Student: The target is a nucleotidyltransferase domain-containing protein from Thermodesulfobacteriota, and the binder is a nanobody, each numbered sequentially.

Target: MVSFEEVRRRLSPVWEAFPEVKFAYLFGSQASGQAGPLSDIDLAVYLEPYSHRRFLELYAACLRALKRDKMDLVVLNRAENLILLENIIREGKLLLERDRGARFEFEVETLHLALDFREMRRRILGR

Starting nanobody: QVQLQESGGGLVQAGSSLRLACAATGSTSNIGIMGWYRQAPGKQRGMVAIILNSGRTYYADSVKGRFTISRDNAKNTVYLQMNSLKPEDTATYYCHALDAKGMYINNNQAHYWGQGTQVTVSS

The predicted pose of the binder on its target:
Amino acid sequence: MVSFEEVRRRLSPVWEAFPEVKFAYLFGSQASGQAGPLSDIDLAVYLEPYSHRRFLELYAACLRALKRDKMDLVVLNRAENLILLENIIREGKLLLERDRGARFEFEVETLHLALDFREMRRRILGR
Amino acid sequence: QVQLQESGGGLVQAGSSLRLACAATGSTSNIGIMGWYRQAPGKQRGMVAIILNSGRTYYADSVKGRFTISRDNAKNTVYLQMNSLKPEDTATYYCHALDAKGMYINNNQAHYWGQGTQVTVSS
């Protein structure tokens, strides 16, 4: 049972240790306010530059700061699931914004690609 | 698909040592993080120690200096050496592995948990 403000407070030292995080969201049941005490925490981050080693270090730092046994950590600029990315953009809560321009460009491009993907799939599958 | 098997738990007196082992089998090549978590009755499961595939380690404050996590890559096995055990270390200890291979394709992070091994420390 962790509020958005508590998540933001706990992650503040993590962001200082990881300047490559340009913006971040809390998403999923924690962002919607439907989370119970046992709900997972779902984080999404934009990493620039990206390093898989640094991603794993970031994952560990977040787990320690949030005092959880697991969470999901999505890398926004490496993820290929456009529907997931669209949901994060539309329904997530912004935790950190170091680069507003990068966030704007990412959101516009992602929403555009997600709409094109769904339109193409609808035409092919009749859905 | 990753299977984790813990061993090494038991009942010991305070001040004693135990060594836990977690053997990983199956598709283990993309495991980026392994670690140990523990849960005492009525409490949430909490991190004890984590080892990254780089070899870097992280510890909970309550176990720093007493516990050491290590890895034998040839055996795909992670160990937790627990020294100077205290009654408050009593818990079920779970091995955890994170497979991050799929995060770029479908954003799945696969979490694997062992069945747990009991550690009981008497005063």
């Amino acid at each position: 049972m962790v509020s958005f403000e508590e998540v933001r407070r706990r992650l503040s030292p993590v962001w200082e240790a990881f300047p490559e995080v340009k913006f971040a969201y809390l998403f999923g049941s924690q962002a919607s306010g439907q989370a119970g005490p046992l709900s997972d925490i779902d984080l999404a981050v934009y990493l620039e530059p990206y390093s898989h080693r640094r991603f794993l270090e970031l994952y560990a730092a977040c787990l320690r700061a949030l005092k959880r046994d697991k969470m999901d950590l999505v890398v926004l600029n490496r993820a290929e699931n456009l529907i997931l990315l669209e949901n994060i953009i539309r329904e997530g809560k912004l935790l950190l914004e170091r680069d507003r321009g990068a966030r704007f460009e990412f959101e516009v491009e992602t929403l555009h690609l997600a709409l094109d993907f769904r339109e193409m799939r609808r035409r092919i599958l009749g859905r | 698909q990753v299977q984790l098997q813990e061993s090494g738990g038991g009942l010991v007196q305070a001040g004693s040592s135990l060594r836990l082992a977690c053997a990983a089998t199956g598709s283990t090549s993309n495991i980026g993080i392994m670690g140990w978590y523990r849960q005492a009755p009525g409490k949430q499961r909490g991190m004890v120690a984590i080892i990254l595939n780089s070899g870097r380690t992280y510890y909970a404050d309550s176990v720093k200096g007493r516990f050491t996590i290590s890895r034998d890559n040839a055996k795909n096995t992670v160990y937790l050496q627990m020294n100077s055990l205290k009654p408050e270390d009593t818990a079920t200890y779970y091995c955890h592995a994170l497979d991050a291979k799929g995060m770029y394709i479908n954003n799945n992070q696969a979490h694997y948990w062992g069945q747990g091994t009991q550690v009981t420390v008497s005063s």

How does the nanobody sit?

Tutor: The structures and outcomes we discuss are computed predictions, plausible but untested by experiment. The nanobody's Ile33 in CDR1 and Leu52 and Tyr58 in CDR2 cover a target helix carrying Leu56, Glu57, Tyr59 and Ala60. Its Arg56 and framework Arg45 form salt bridges with target Glu57 and Asp69, respectively. CDR3 reaches target Tyr50 and the strand around Leu73.

Student: What comes of changing the nanobody's leucine 52 to lysine, arginine 56 to histidine and isoleucine 105 to tyrosine?

Tutor: This mutant is predicted to destabilize the complex severely, and has no reliable pose. Putting a charge beside target Leu56 and removing the arginine paired with Glu57 are both plausible causes.

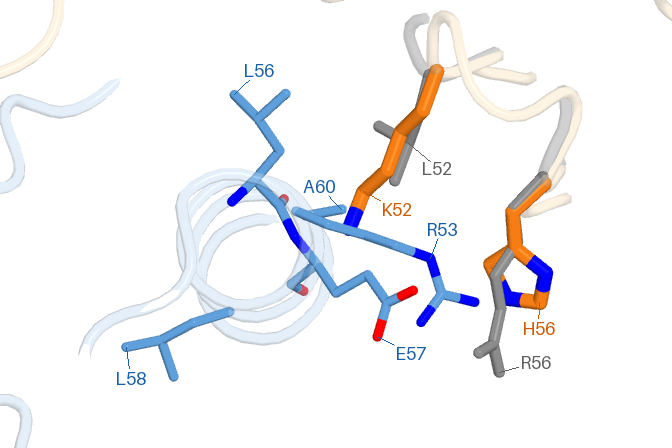
Leucine 52 to lysine and arginine 56 to histidine near target Leu56 and Glu57, with old side chains gray, new ones orange and target residues blue. Each close-up shows one of several predicted models, with close polar atoms joined by dashes; the text goes by what most predictions agree on, which may be fewer bonds.

Student: And isoleucine 33 to methionine with isoleucine 50 to valine?

Tutor: A much weaker binder is expected, with its placement uncertain. Binder Ile50 has no consistent contact, but Ile33 rests against target Leu56 and Tyr59, where flexible methionine may fit poorly.

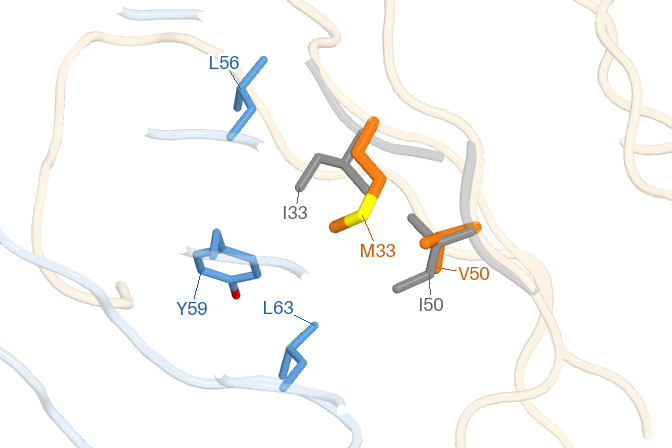
Isoleucine 33 to methionine and isoleucine 50 to valine near target Leu56, Tyr59 and Leu63.

Student: What about isoleucine 50 to leucine with glycine 102 to proline?

Tutor: The pair is predicted to stabilize the complex. Neither old residue touches the target steadily, whereas Leu50 meets target Ala60 and Pro102, in CDR3, lies against target Tyr50. Either nonpolar contact could help. This mutant becomes the parent sequence, on which further changes are made and judged.

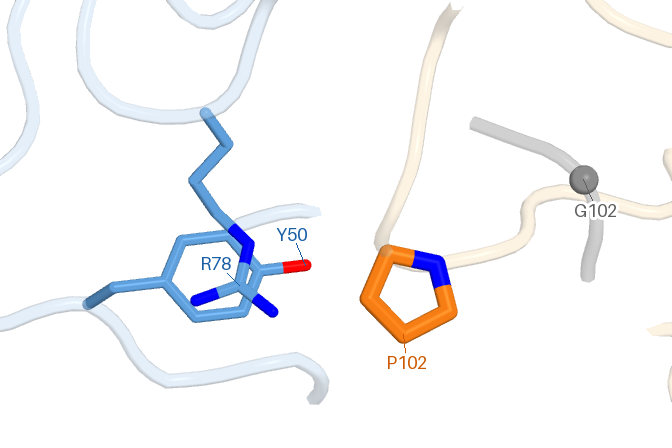
Glycine 102 to proline near target Tyr50 and Arg78.

Student: Isoleucine 33 to threonine with leucine 52 to tryptophan?

Tutor: That is expected to be a far weaker binder, without a dependable pose. Both original residues touch target Leu56; threonine may be too polar there, or tryptophan too bulky.

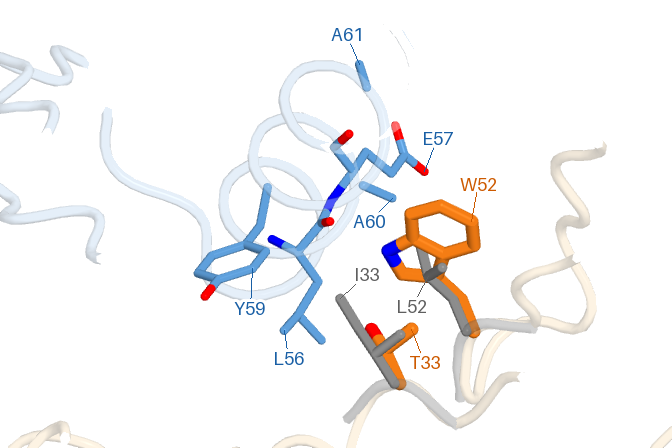
Isoleucine 33 to threonine and leucine 52 to tryptophan near target Leu56, Glu57 and Tyr59.

Student: Leucine 52 to asparagine with glutamine 109 to lysine?

Tutor: Strong destabilization is predicted, and no clear arrangement emerges. Asparagine probably covers target Leu56 poorly, while lysine may forfeit the hydrogen bond from CDR3's Gln109 to the backbone of target Leu73.

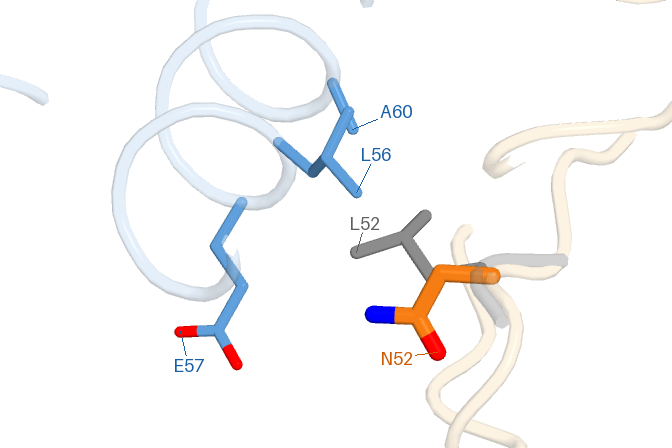
Leucine 52 to asparagine near target Leu56, Glu57 and Ala60.

Student: Within CDR3, what about leucine 98 to valine, methionine 103 to isoleucine and histidine 111 to phenylalanine?

Tutor: Together they are predicted to destabilize the complex greatly. Target Tyr59 loses both its packing with Leu98 and its hydrogen bond with His111, plausibly because valine is shorter and phenylalanine lacks polar ring atoms. Binder residue 103 also trades its contact with target Glu80 for glancing ones.

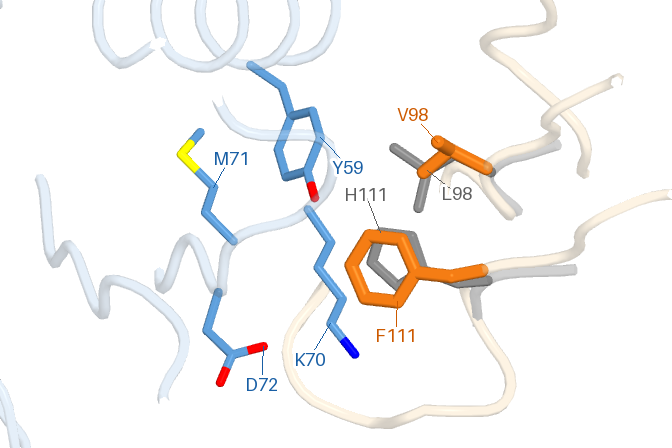
Leucine 98 to valine and histidine 111 to phenylalanine near target Tyr59 and Lys70.

Student: Isoleucine 33 to lysine with proline 102 to methionine?

Tutor: This mutant is expected to be a much weaker binder and cannot be placed reliably. Lysine would bring charge to the nonpolar patch around target Leu56, and proline's fit against target Tyr50 is given up.

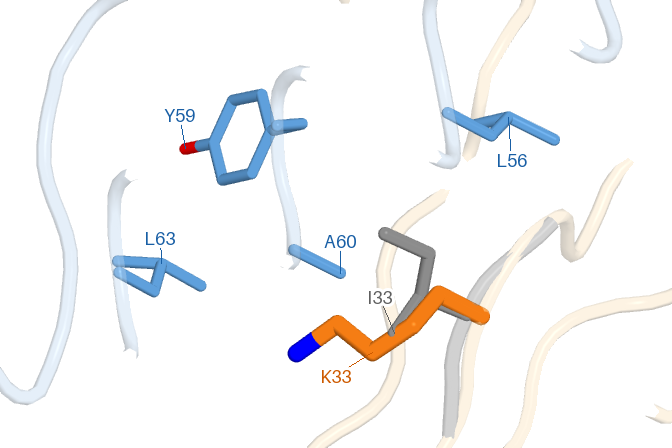
Isoleucine 33 to lysine near target Leu56, Tyr59 and Leu63.

Student: Glycine 32 to tyrosine, tyrosine 58 to glutamate and methionine 103 to leucine?

Tutor: The prediction is a sharply destabilized complex of uncertain geometry. Binder Tyr58 covers target Ala60 and Arg64, so losing its ring may matter, as may added bulk near target Leu56 or altered packing at Glu80.

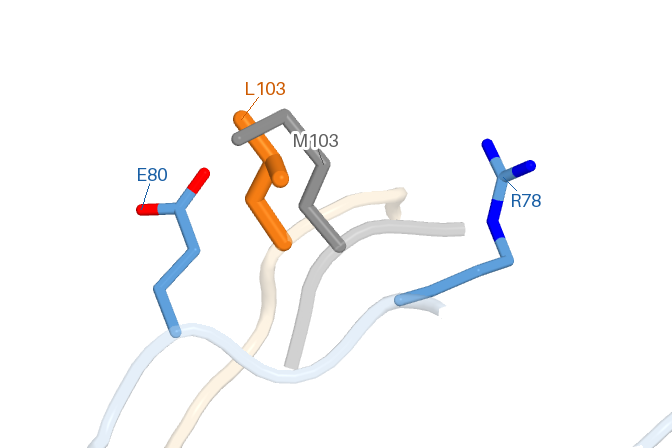
Methionine 103 to leucine near target Arg78 and Glu80.

Student: What does asparagine 107 to arginine do?

Tutor: It is predicted to destabilize the complex. In CDR3, asparagine only grazes the target, while arginine forms salt bridges with target Asp40, Asp42 and Asp72. However, binder Ile33 loses its hold on target Leu56 and Tyr59, which may outweigh that charge pairing.

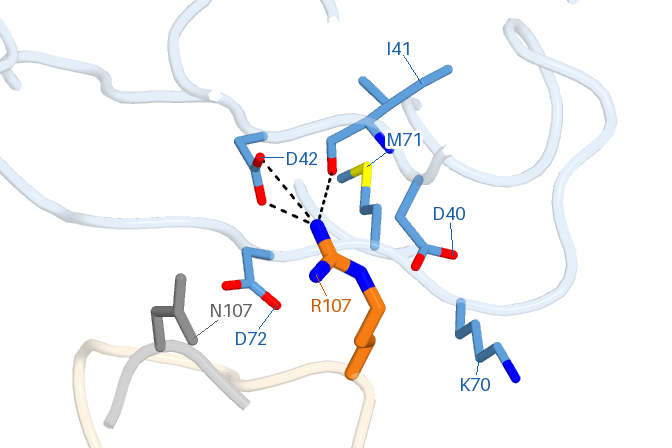
Asparagine 107 to arginine near target Asp40, Asp42 and Asp72.

Student: And proline 102 to serine with asparagine 107 to valine?

Tutor: A weaker binder is expected. Val107 rests on target Asp72, but Ser102 loses proline's contact with target Tyr50, and binder His111 loses its hydrogen bond. New contacts from binder Met103 and Tyr104 apparently do not compensate.

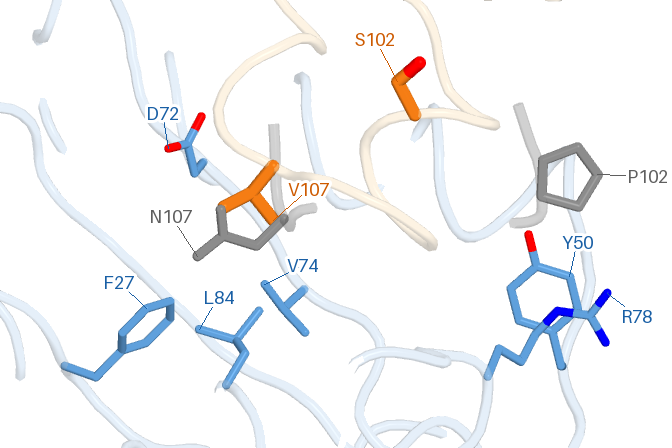
Proline 102 to serine and asparagine 107 to valine near target Tyr50 and Asp72.

Student: Glycine 32 to leucine, leucine 52 to isoleucine and tyrosine 59 to phenylalanine?

Tutor: These are predicted to destabilize the complex severely, leaving no trustworthy pose. The binder's Tyr59 bonds to target Arg64 through its backbone, which phenylalanine retains, so suspicion falls on crowding or altered shape at positions 32 and 52, beside target Leu56.

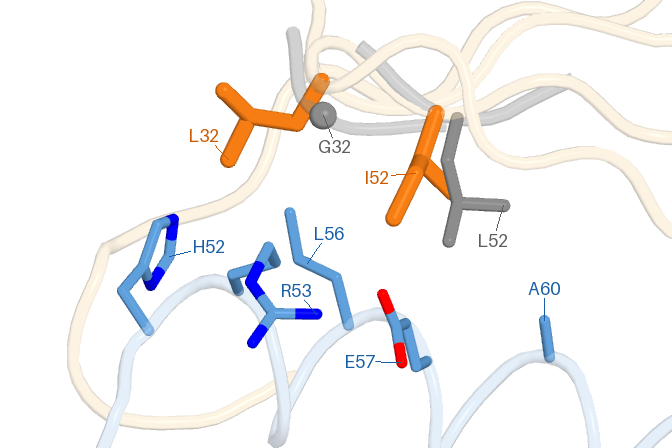
Glycine 32 to leucine and leucine 52 to isoleucine near target Arg53, Leu56 and Glu57.

Student: What about the binder's tyrosine 59 to aspartate?

Tutor: Predicted stability is essentially unchanged, and the parent sequence stays. Binder His111 loses its hydrogen bond, but the backbone bond to target Arg64 survives, suggesting that this CDR2 side chain matters little.

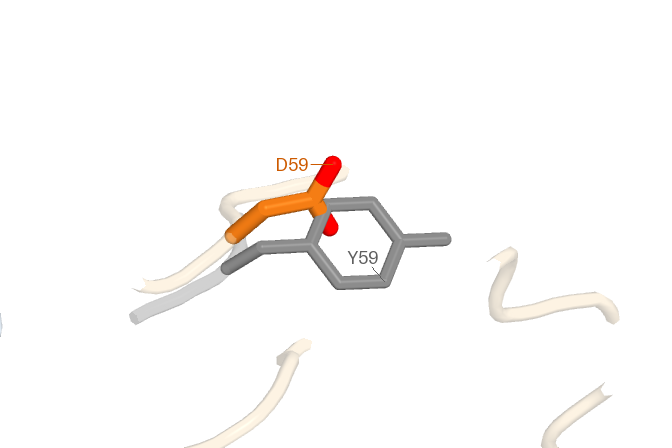
Tyrosine 59 to aspartate, with no target residue close enough to draw.

Student: Glycine 32 to leucine, tyrosine 58 to leucine and tyrosine 59 to leucine?

Tutor: The expected result is a far weaker binder with no settled placement. Since binder position 59 tolerates aspartate, likelier causes are bulk at position 32 or removal of Tyr58's ring from the target helix.

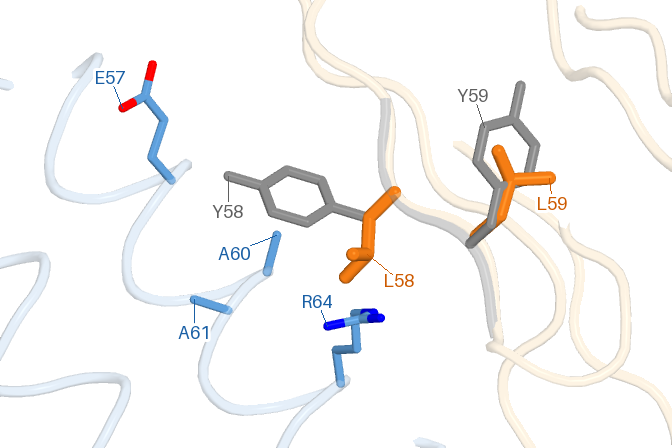
Tyrosine 58 to leucine and tyrosine 59 to leucine near target Ala60, Ala61 and Arg64.

Student: Methionine 103 to glycine?

Tutor: This change is predicted to stabilize the complex and joins the parent sequence. Methionine leans on target Glu80, whereas glycine's backbone hydrogen-bonds to target Tyr50 and the backbone of Val75. Binder Ile105 also gains a backbone pairing with target Leu73, and Asn107 a bond to target Asp40. Glycine probably lets CDR3 settle along the target strand, outweighing contacts lost at target Tyr59.

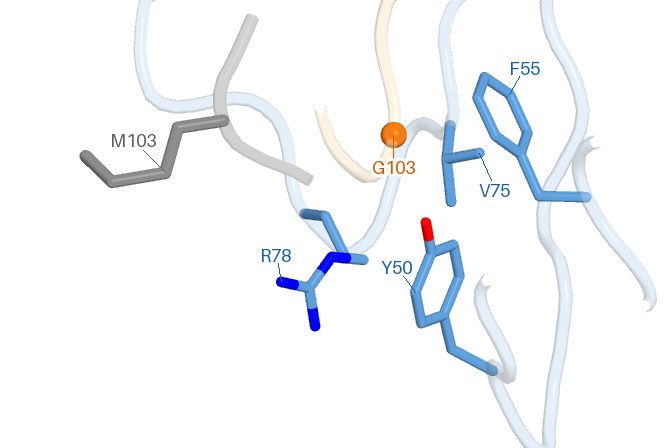
Methionine 103 to glycine near target Tyr50, Phe55 and Val75.

Student: Leucine 50 to isoleucine, lysine 101 to glutamate and isoleucine 105 to proline?

Tutor: This mutant is expected to be a much weaker binder. Binder residue 50 still meets target Ala60, and 101 remains peripheral. Proline, however, lacks the backbone hydrogen needed to donate a bond, and the pairing with target Leu73 disappears. Binder Pro102 and Gly103 also lose target Tyr50, suggesting a displaced loop despite proline's new packing.

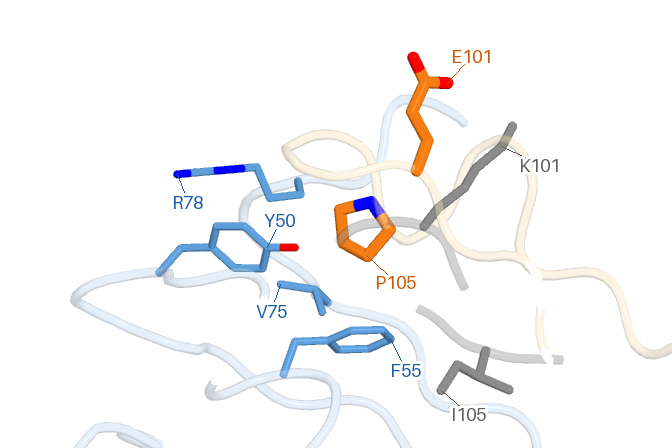
Isoleucine 105 to proline and lysine 101 to glutamate, with target Tyr50, Phe55 and Val75.

Student: And isoleucine 105 to leucine?

Tutor: Destabilization is predicted. Isoleucine nestles against target Phe55 and Tyr59, while leucine only brushes target Arg78 through Glu80 and loses the backbone pairing. Isoleucine branches close to the backbone, which favors extended conformations and may keep the loop aligned.

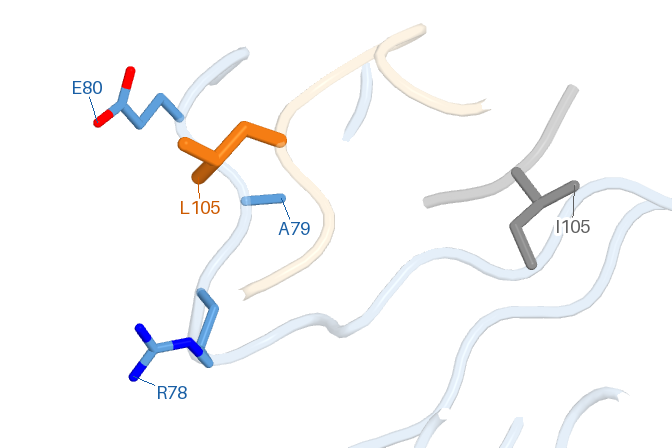
Isoleucine 105 to leucine near target Arg78, Ala79 and Glu80.

Student: Asparagine 53 to aspartate, asparagine 107 to arginine and alanine 110 to glycine?

Tutor: A stronger binder is expected, and all three enter the parent sequence. Arg107 replaces a hydrogen bond to target Asp40 with salt bridges to Asp40, Asp42 and Asp72, and bonds to the backbone of target Ile41. Binder Asp53 and Gly110 make no lasting contact. This time Ile33's packing is not sacrificed; Gly103 or the accompanying changes may accommodate arginine, but their roles cannot be separated.

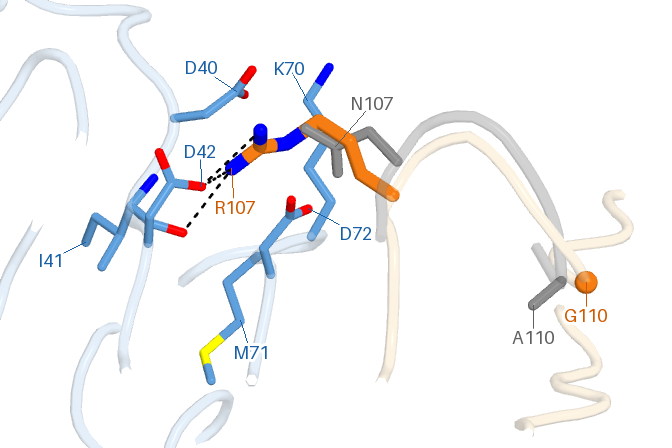
Asparagine 107 to arginine and alanine 110 to glycine, with target Asp40, Asp42 and Asp72.

Student: Lysine 101 to histidine?

Tutor: Predicted binding is about the same, so the change is not kept. Either residue merely skims target His52 and Phe55.

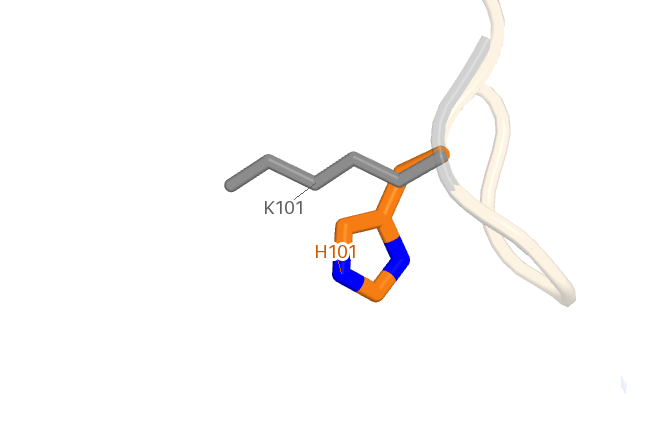
Lysine 101 to histidine, with no target residue close enough to draw.

Student: Which design comes out best overall?

Tutor: The parent sequence carrying Leu50, Asp53, Pro102, Gly103, Arg107 and Gly110, which is expected to be a far stronger binder than the start and has a confidently predicted interface.

Final nanobody: QVQLQESGGGLVQAGSSLRLACAATGSTSNIGIMGWYRQAPGKQRGMVALILDSGRTYYADSVKGRFTISRDNAKNTVYLQMNSLKPEDTATYYCHALDAKPGYINRNQGHYWGQGTQVTVSS

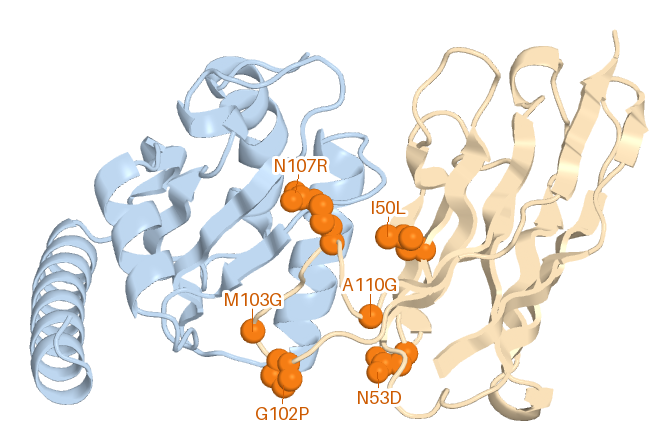
The final complex, with the target pale blue, the binder pale orange and side chains that differ from the start as orange spheres.

Student: So what does this target want from a binder?

Tutor: The predictions favor covering its helix with the binder's nonpolar Ile33, Leu50, Leu52 and Leu98 and aromatic Tyr58, flanked by Arg45 and Arg56 pairing with target acids. In CDR3 they favor proline at 102 against target Tyr50, with glycine at 103 and isoleucine at 105 bonding through their backbones to the target strand. Arginine at 107 suits the target's aspartate cluster, apparently provided the helix contacts survive. Binder positions 59 and 101 look tolerant.

The predictions argue against leucine or proline at 105. They also discourage enlarging Gly32 or replacing Ile33, Leu52 or Tyr58, although that evidence comes only from combined changes.